Student: The target is a bacterial Rrf2 family transcriptional regulator, with this sequence: MLSITSQYALRALSHLARQTEGAVLGRDLAESVEIPANYLSKVLLVLRNAGLVDTTRGSGGGYRLRRPADEIRLIDVVELFEEISPGPHASLFEY

The starting binder is a nanobody: QVQLQESGGGLVQTGGSLRLSCKASGRIPAGYALAWSRQAPGKQREFVASIAVLMGNTYYSGSVKGRFTVSRDNAKETVYLQMNDLKPEDSAVYYCAAGQSDTGLLPPEDVRYWGRGTQVTVSS

Co-folded model of the target and the binder:
């Protein structure tokens, strides 16, 4: 079961993936995906720092995917917001 | 894996102040909250304060609200508990805690990772 924050991140990325031209203003994105604007801005900052979205300067700011949607895996997004429970073997590779 | 290490506990007189620190090692997911809980002898561990990692909103138990402040230094991966106007009933082992929270509230039953605890003793 995905956390609310992970669901919001995926909802935002799905919307951006359907945009073919230009950046989407943060307020317009929040309205379109029905996520509170201040919450969405924090989620988008995490996504930007992870290299999944780009931002543009200007009034209101704008967002777009940094890489093609088909190159973004679900795990790349979900692991930013919640703990993925790797098996005991995976803990040997966390360093 | 998240490891939590508390420091800053000690003996203080009634009305005094103390600042607890909790250093987190490992990556803390953005959907987590960080919290303080406490346990006095013969009592159950109780929620004191929490802060959401993503949104930064905070929660306090009624017994500490207005006297305690939880805060976080993202750069140092450290959460603090500033305790002012301390009372003898605040004496307890204080535990740092971490876990998933959609709201930022993190009561003991929802905690994923606990620290080892630090003793706070408030004398009369």
């Amino acid at each position: 079961m995905l956390s609310i924050t992970s669901q919001y991140a995926l909802r935002a990325l799905s919307h951006l993936a359907r945009q073919t031209e230009g950046a989407v203003l943060g307020r317009d994105l929040a309205e379109s995906v029905e996520i509170p604007a201040n919450y969405l801005s924090k989620v988008l900052l995490v996504l930007r720092n992870a290299g999944l979205v780009d931002t543009t300067r200007g009034s209101g700011g704008g967002y777009r995917l940094r890489r093609p949607a088909d190159e973004i895996r679900l795990i790349d997004v979900v692991e930013l917001f919640e703990e993925i429970s790797p098996g005991p073997h995976a803990s040997l590779f966390e360093y | 894996q998240v490891q939590l290490q508390e420091s800053g506990g000690g003996l203080v007189q009634t009305g005094g102040s103390l600042r607890l620190s909790c250093k987190a090692s490992g990556r803390i997911p953005a959907g987590y909250a960080l919290a303080w809980s406490r346990q006095a002898p013969g009592k159950q561990r109780e929620f004191v304060a929490s802060i959401a990692v993503l949104m930064g909103n905070t929660y306090y138990s009624g017994s500490v609200k207005g006297r305690f402040t939880v805060s976080r230094d993202n750069a140092k991966e450290t959460v603090y508990l500033q305790m002012n106007d301390l009372k003898p009933e605040d004496s307890a082992v204080y535990y740092c805690a971490a876990g998933q929270s959609d709201t930022g509230l993190l009561p003991p039953e929802d905690v994923r990772y606990w620290g080892r605890g630090t003793q706070v003793t408030v004398s009369s």

How does it sit on the target?

Tutor: All structures and binding effects here are computed, so they are plausible guesses rather than measurements. Numbering runs sequentially along each chain, not by an antibody scheme.

In the binder's CDR1, Pro29 lies against target Phe81, Glu82 and Glu83, while Ala30 and Gly31 form backbone-to-backbone hydrogen bonds with target Leu80 and Phe81, respectively. In CDR2, Leu54 and Met55 rest on the target helix bearing Tyr39 and Lys42. In CDR3, Gln100 touches target Glu82 and Asp102 reaches target Ile4. Binder Tyr32, Arg112 and Tyr113 converge on the target's loop residue Glu83.

Student: What does D102G do?

Tutor: It is predicted to bind more weakly. Binder Asp102 touches target Ile4 and hydrogen-bonds to its backbone, whereas glycine keeps no lasting contact, which probably explains the loss. The starting design remains the parent.

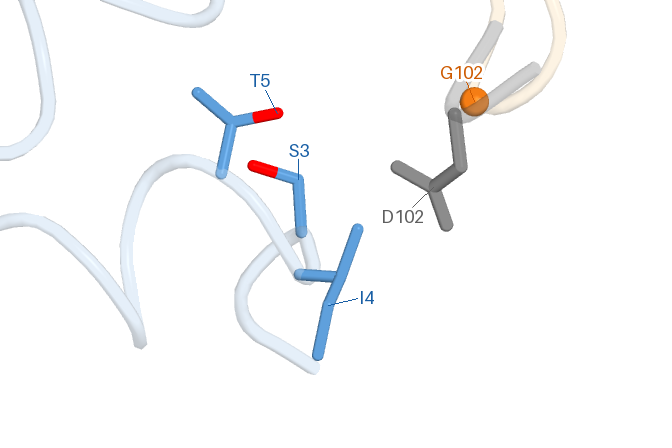
D102G beside target Ser3, Ile4 and Thr5, with the old side chain gray, the new one orange and target residues blue. In every panel, a dashed line is a polar contact in that particular model; the discussion ignores those that don't recur across predictions.

Student: What about Y32D/L54M/Q100E?

Tutor: By the model, this variant is far less likely to bind, and it has no reliable placement. Binder Tyr32 and Gln100 normally meet target Glu83 and Glu82, so acids there may be repelled. The effect of L54M cannot be separated from theirs.

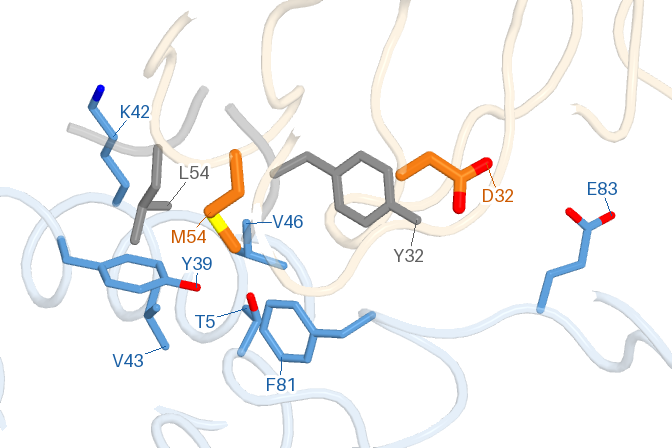
L54M and Y32D, with target residues including Tyr39, Lys42, Phe81 and Glu83.

Student: And G31E alone?

Tutor: It is predicted to be very harmful. Binder Gly31 pairs with the backbone of target Phe81, but with glutamate no trustworthy arrangement emerges. A negative charge near target Phe81, Glu82 and Glu83 plausibly suits neither the ring nor the acids.

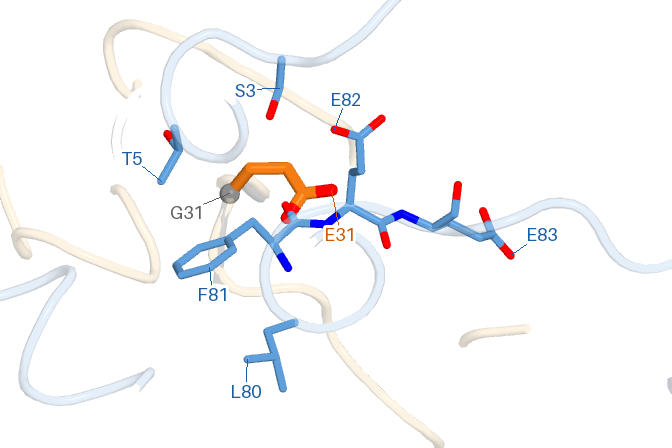
G31E laid onto the parent's pose, near target Thr5 and Leu80 through Glu83.

Student: How does A52Q/L54M fare?

Tutor: The modelled interface improves, and this becomes the parent. Binder Leu54 touches only target Tyr39 and Lys42, while Met54 also reaches target Thr5, Val43, Val46 and Phe81. The longer, flexible side chain seems to fill a largely hydrophobic patch between helices. Position 52 has no stable target contact before or after, so methionine is the likelier contributor, though it is not isolated. The gain comes despite binder Met55 leaving target Asn38 and binder Asp102 losing its hydrogen bond.

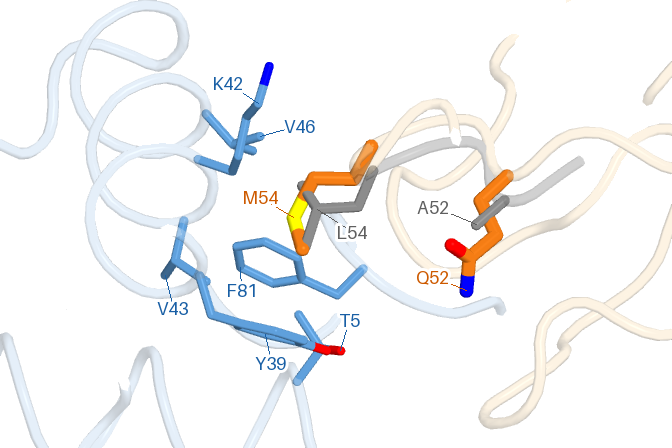
L54M and A52Q, with target Thr5, Tyr39, Lys42, Val43, Val46 and Phe81.

Student: What happens with G31I on that parent?

Tutor: It is predicted to bind worse. Binder Ile31 keeps the backbone bond and adds packing against target Thr5, Phe81 and Glu82. However, binder Pro29 loses target Phe81, and binder Gln100 loses target Glu82. A side chain branched so near the backbone may displace its neighbours.

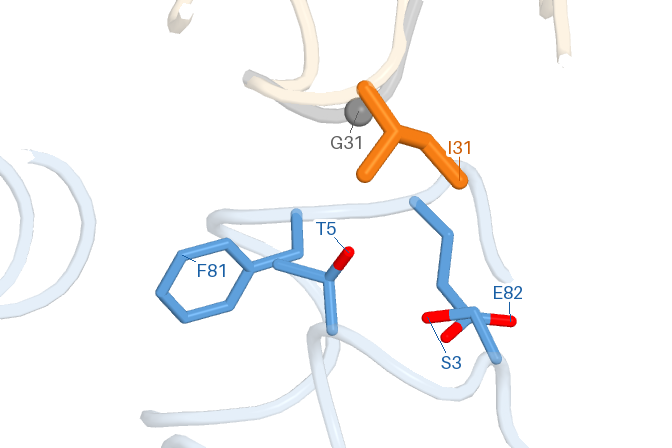
G31I beside target Ser3, Thr5, Phe81 and Glu82.

Student: And A30S/Y32W/Q100N?

Tutor: The modelled interface deteriorates sharply, leaving no dependable pose. In the parent, binder Ala30 nestles against target Val46 and Phe81, where serine may be too polar. Tryptophan could crowd target Glu83, and asparagine might fall short of target Glu82. Any of these could be responsible.

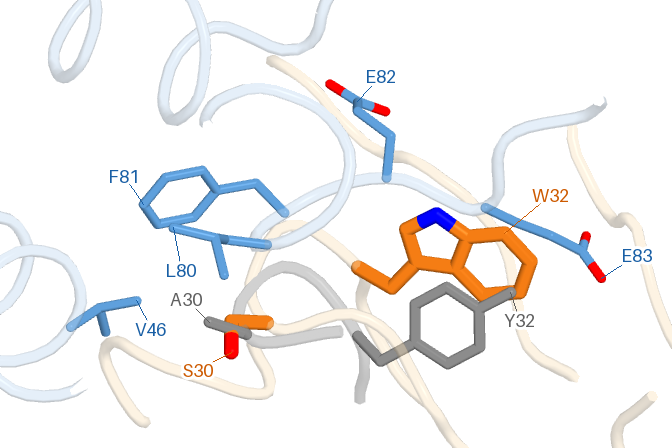
A30S and Y32W, with target Val46 and Leu80 through Glu83.

Student: What does G31L give?

Tutor: It is predicted to be harmless, with no clear gain, so the parent stays. Binder Leu31 retains the backbone bond and adds contact with target Thr5 and Phe81, perhaps offset by binder Gln100 losing target Glu82. Leucine branches farther out than isoleucine, which may be why binder Pro29 keeps its contacts.

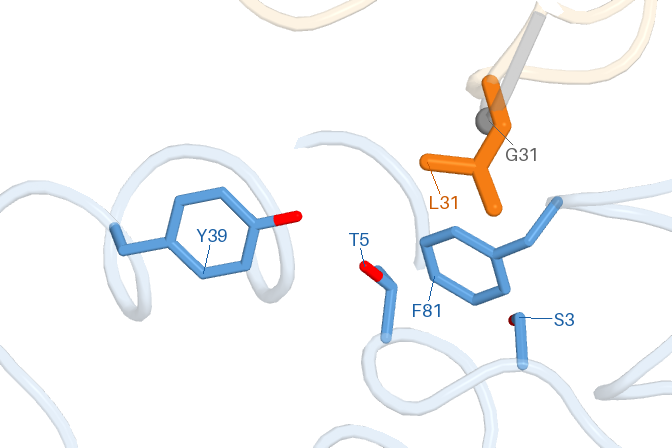
G31L beside target Ser3, Thr5, Tyr39 and Phe81.

Student: What about M55E?

Tutor: That variant is predicted to bind much more weakly and cannot be placed with confidence. Binder Met55 lies against target Tyr39 and Lys42. Although glutamate could in principle pair with lysine, this spot seems to prefer nonpolar packing on the ring and the lysine's carbon chain.

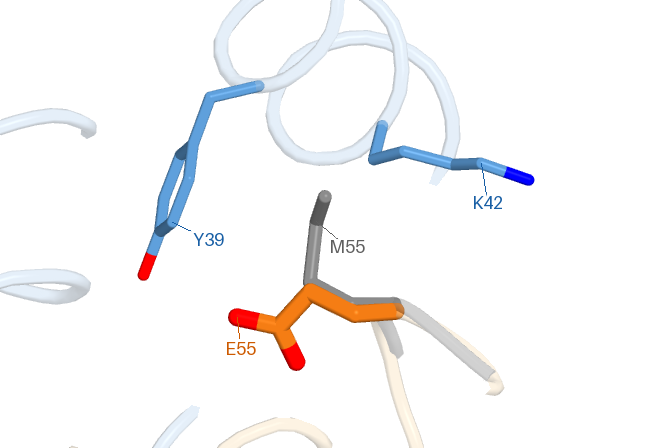
M55E laid onto the parent's pose, beside target Tyr39 and Lys42.

Student: How does R27K/M54K turn out?

Tutor: Binding is far less likely, by the model, and the pose is uncertain. In the parent, binder Arg27 forms a salt bridge with target Glu79, and lysine at least preserves that charge. Replacing binder Met54 puts a charge into the hydrophobic patch beside target Lys42. That looks more damaging, but the substitutions come together.

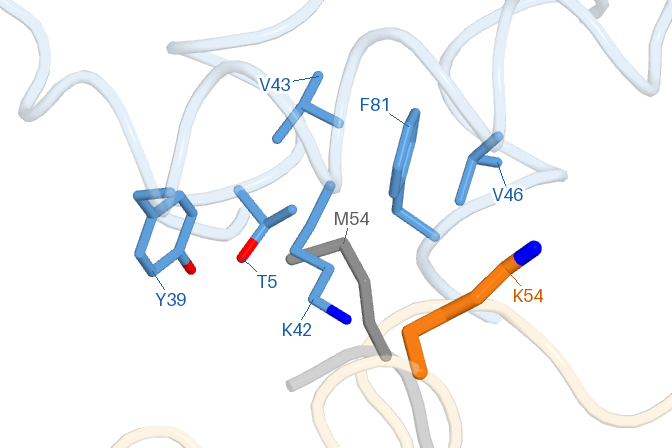
M54K laid onto the parent's pose, among target Tyr39, Lys42, Val43, Val46 and Phe81.

Student: And M54L/Q100R/R112K?

Tutor: It is predicted to bind far worse. Binder Arg100 gains a salt bridge to target Glu82 and a hydrogen bond to the backbone of target Met1, and binder Lys112 keeps the bridge to target Glu83. But binder Leu54 retreats to target Tyr39 and Lys42. This suggests that added polar contacts cannot replace methionine's packing, although the other substitutions may carry costs too.

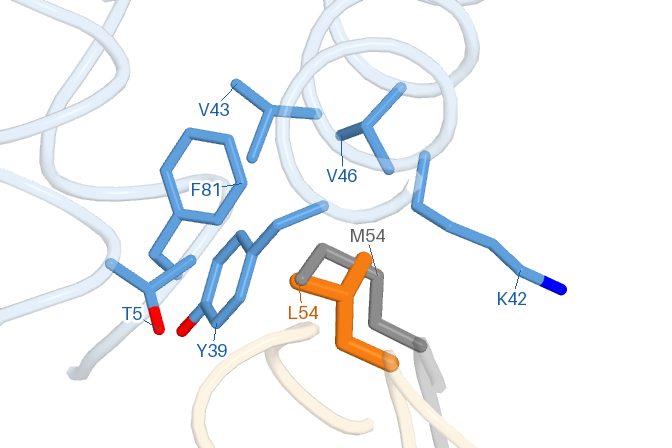
M54L with target Thr5, Tyr39, Lys42, Val43, Val46 and Phe81.

Student: What is the effect of R27A/Y113R?

Tutor: The pair is predicted to be harmful. Binder Ala27 gives up arginine's salt bridge and packing with target Glu79. Binder Arg113 trades tyrosine's hydrogen bond and packing on target Glu83 for a salt bridge, which apparently does not cover the combined losses.

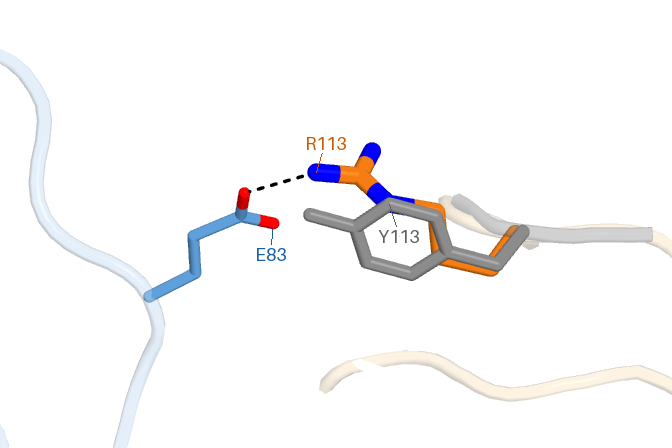
Y113R beside target Glu83.

Student: What about P29L/M54L?

Tutor: The modelled interface deteriorates greatly, with no convincing pose. Binder Pro29 normally lies along target Phe81 through Glu83, and its rigid ring may shape CDR1 for backbone pairing. Since binder Met54 is also removed, proline's own share is unclear.

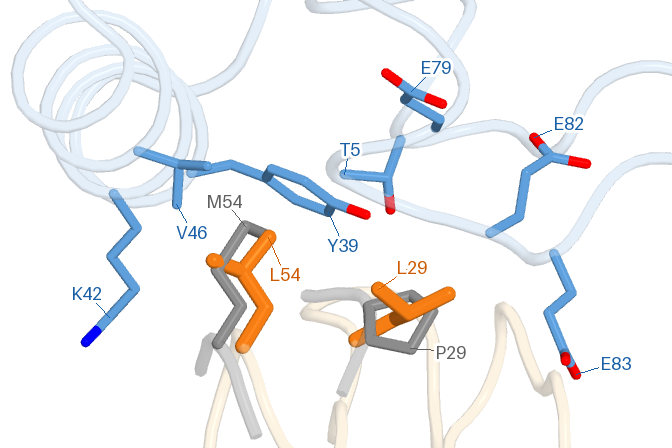
M54L and P29L, with target residues including Tyr39, Val46, Glu82 and Glu83.

Student: And Y32R/Y113M?

Tutor: This variant is predicted to bind much more weakly. Both binder tyrosines normally touch and hydrogen-bond to target Glu83. Binder Arg32 stays against it and forms a salt bridge, but Met113 loses steady contact. New hydrogen bonds from binder Asp102 to target Ile4 and Thr5 bring no rescue. Aromatic packing may matter more here than extra charge pairing.

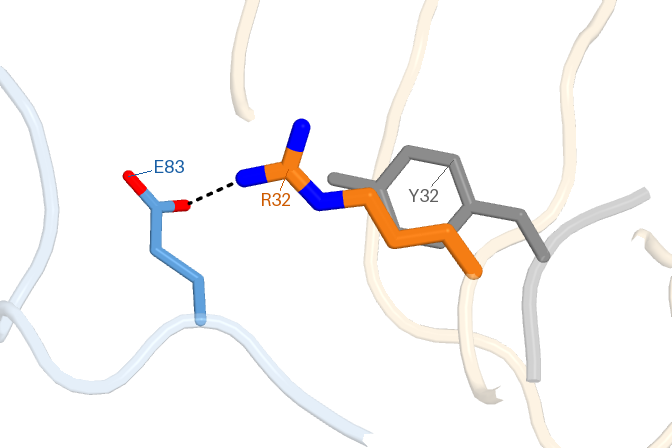
Y32R beside target Glu83.

Student: How does R27Y/G31L/Q100R fare?

Tutor: It is predicted to bind more tightly and becomes the parent. Binder Tyr27 exchanges the bridge to target Glu79 for packing on target Leu80 and a hydrogen bond to its backbone. Binder Leu31 adds contact with target Thr5 and Phe81, while binder Arg100 only grazes target Ser3 and Glu82. G31L alone is neutral, so the gain presumably needs at least one of the other substitutions.

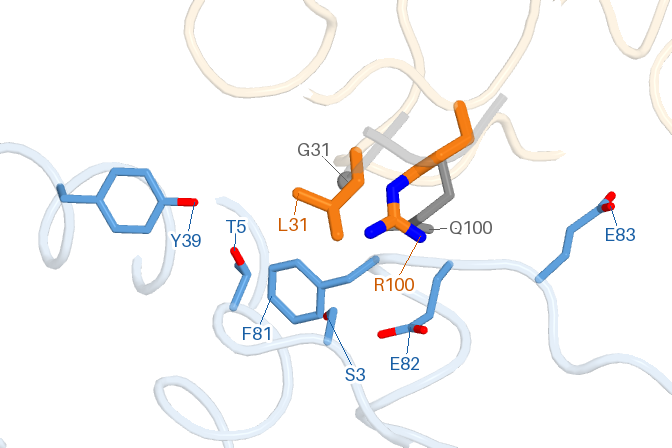
G31L and Q100R, with target residues including Ser3, Thr5, Phe81 and Glu82.

Student: What does Y27S/Y113L do?

Tutor: It is predicted to bind far worse. Binder Ser27 no longer holds target Leu80, binder Leu113 no longer holds target Glu83, and binder Pro29 slips off target Phe81. Both replacements probably lack tyrosine's reach, though their separate costs are unknown.

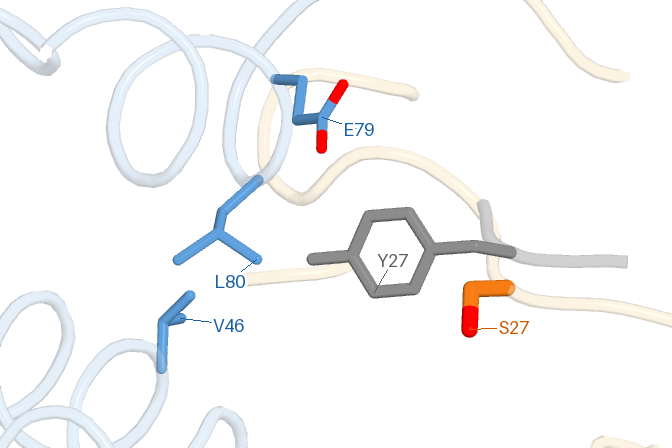
Y27S near target Val46, Glu79 and Leu80.

Student: And Y32F?

Tutor: This substitution is predicted to be helpful and is carried forward. Binder Phe32 still rests on target Glu83 but lacks tyrosine's hydrogen bond. The ring thus seems to be the useful part. The contacts do not explain why dropping the hydroxyl helps.

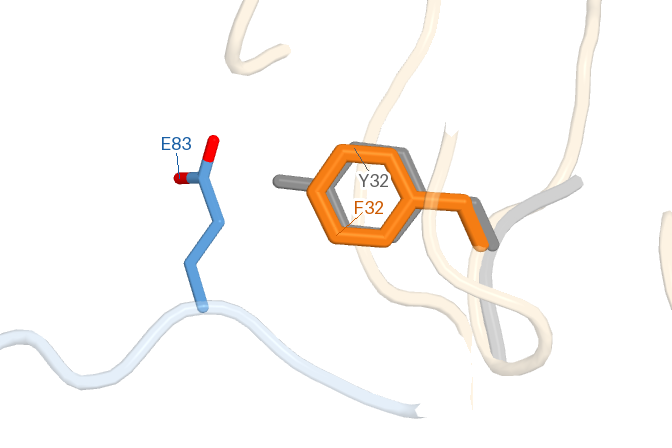
Y32F beside target Glu83.

Student: What about M55D?

Tutor: The modelled interface deteriorates, so the parent keeps methionine. Binder Asp55 still touches target Lys42 but loses target Tyr39 and forms no salt bridge. As with glutamate, an acid seems a poor replacement for nonpolar packing.

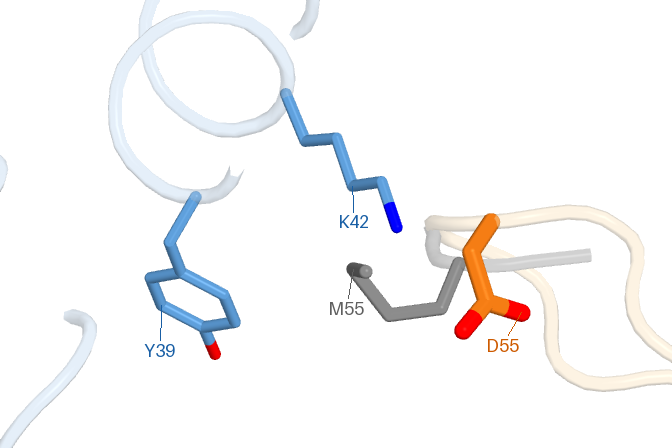
M55D beside target Tyr39 and Lys42.

Student: Which design comes out best overall?

Tutor: The one carrying R27Y/G31L/Y32F/A52Q/L54M/Q100R. It is predicted to bind far better than the start, with a confidently modelled interface in which binder Arg100 now forms a salt bridge with target Glu82.

Its sequence is: QVQLQESGGGLVQTGGSLRLSCKASGYIPALFALAWSRQAPGKQREFVASIQVMMGNTYYSGSVKGRFTVSRDNAKETVYLQMNDLKPEDSAVYYCAAGRSDTGLLPPEDVRYWGRGTQVTVSS

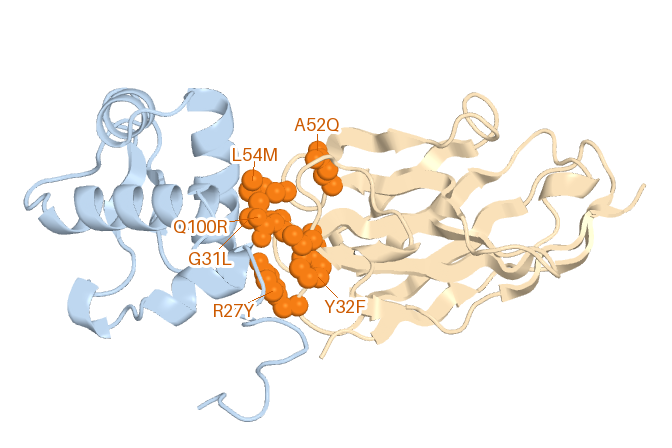
The whole final complex, with the target pale blue, the binder pale orange and side chains that differ from the start as orange spheres.

Student: So what does this target want from a binder?

Tutor: The predictions favor a CDR1 that pairs its backbone with target Leu80 and Phe81 and surrounds them with binder Tyr27, Pro29, a small Ala30 and Leu31. In CDR2, they favor flexible, nonpolar side chains: Met54 reaching toward target Val43, Val46 and Phe81, and Met55 covering target Tyr39 and Lys42. Around target Glu82 and Glu83, they favor the binder's aromatic Phe32 and Tyr113, accompanied by Arg100 and Arg112. Several of these preferences rest on combined substitutions and are less certain.

They disfavor acids at binder positions 31 and 55, isoleucine at 31 and, in the starting design, glycine at 102. More tentatively, they disfavor leucine or lysine at 54 and giving up the rings at 27, 32 and 113. Extra salt bridges or hydrogen bonds do not appear to make up for lost packing.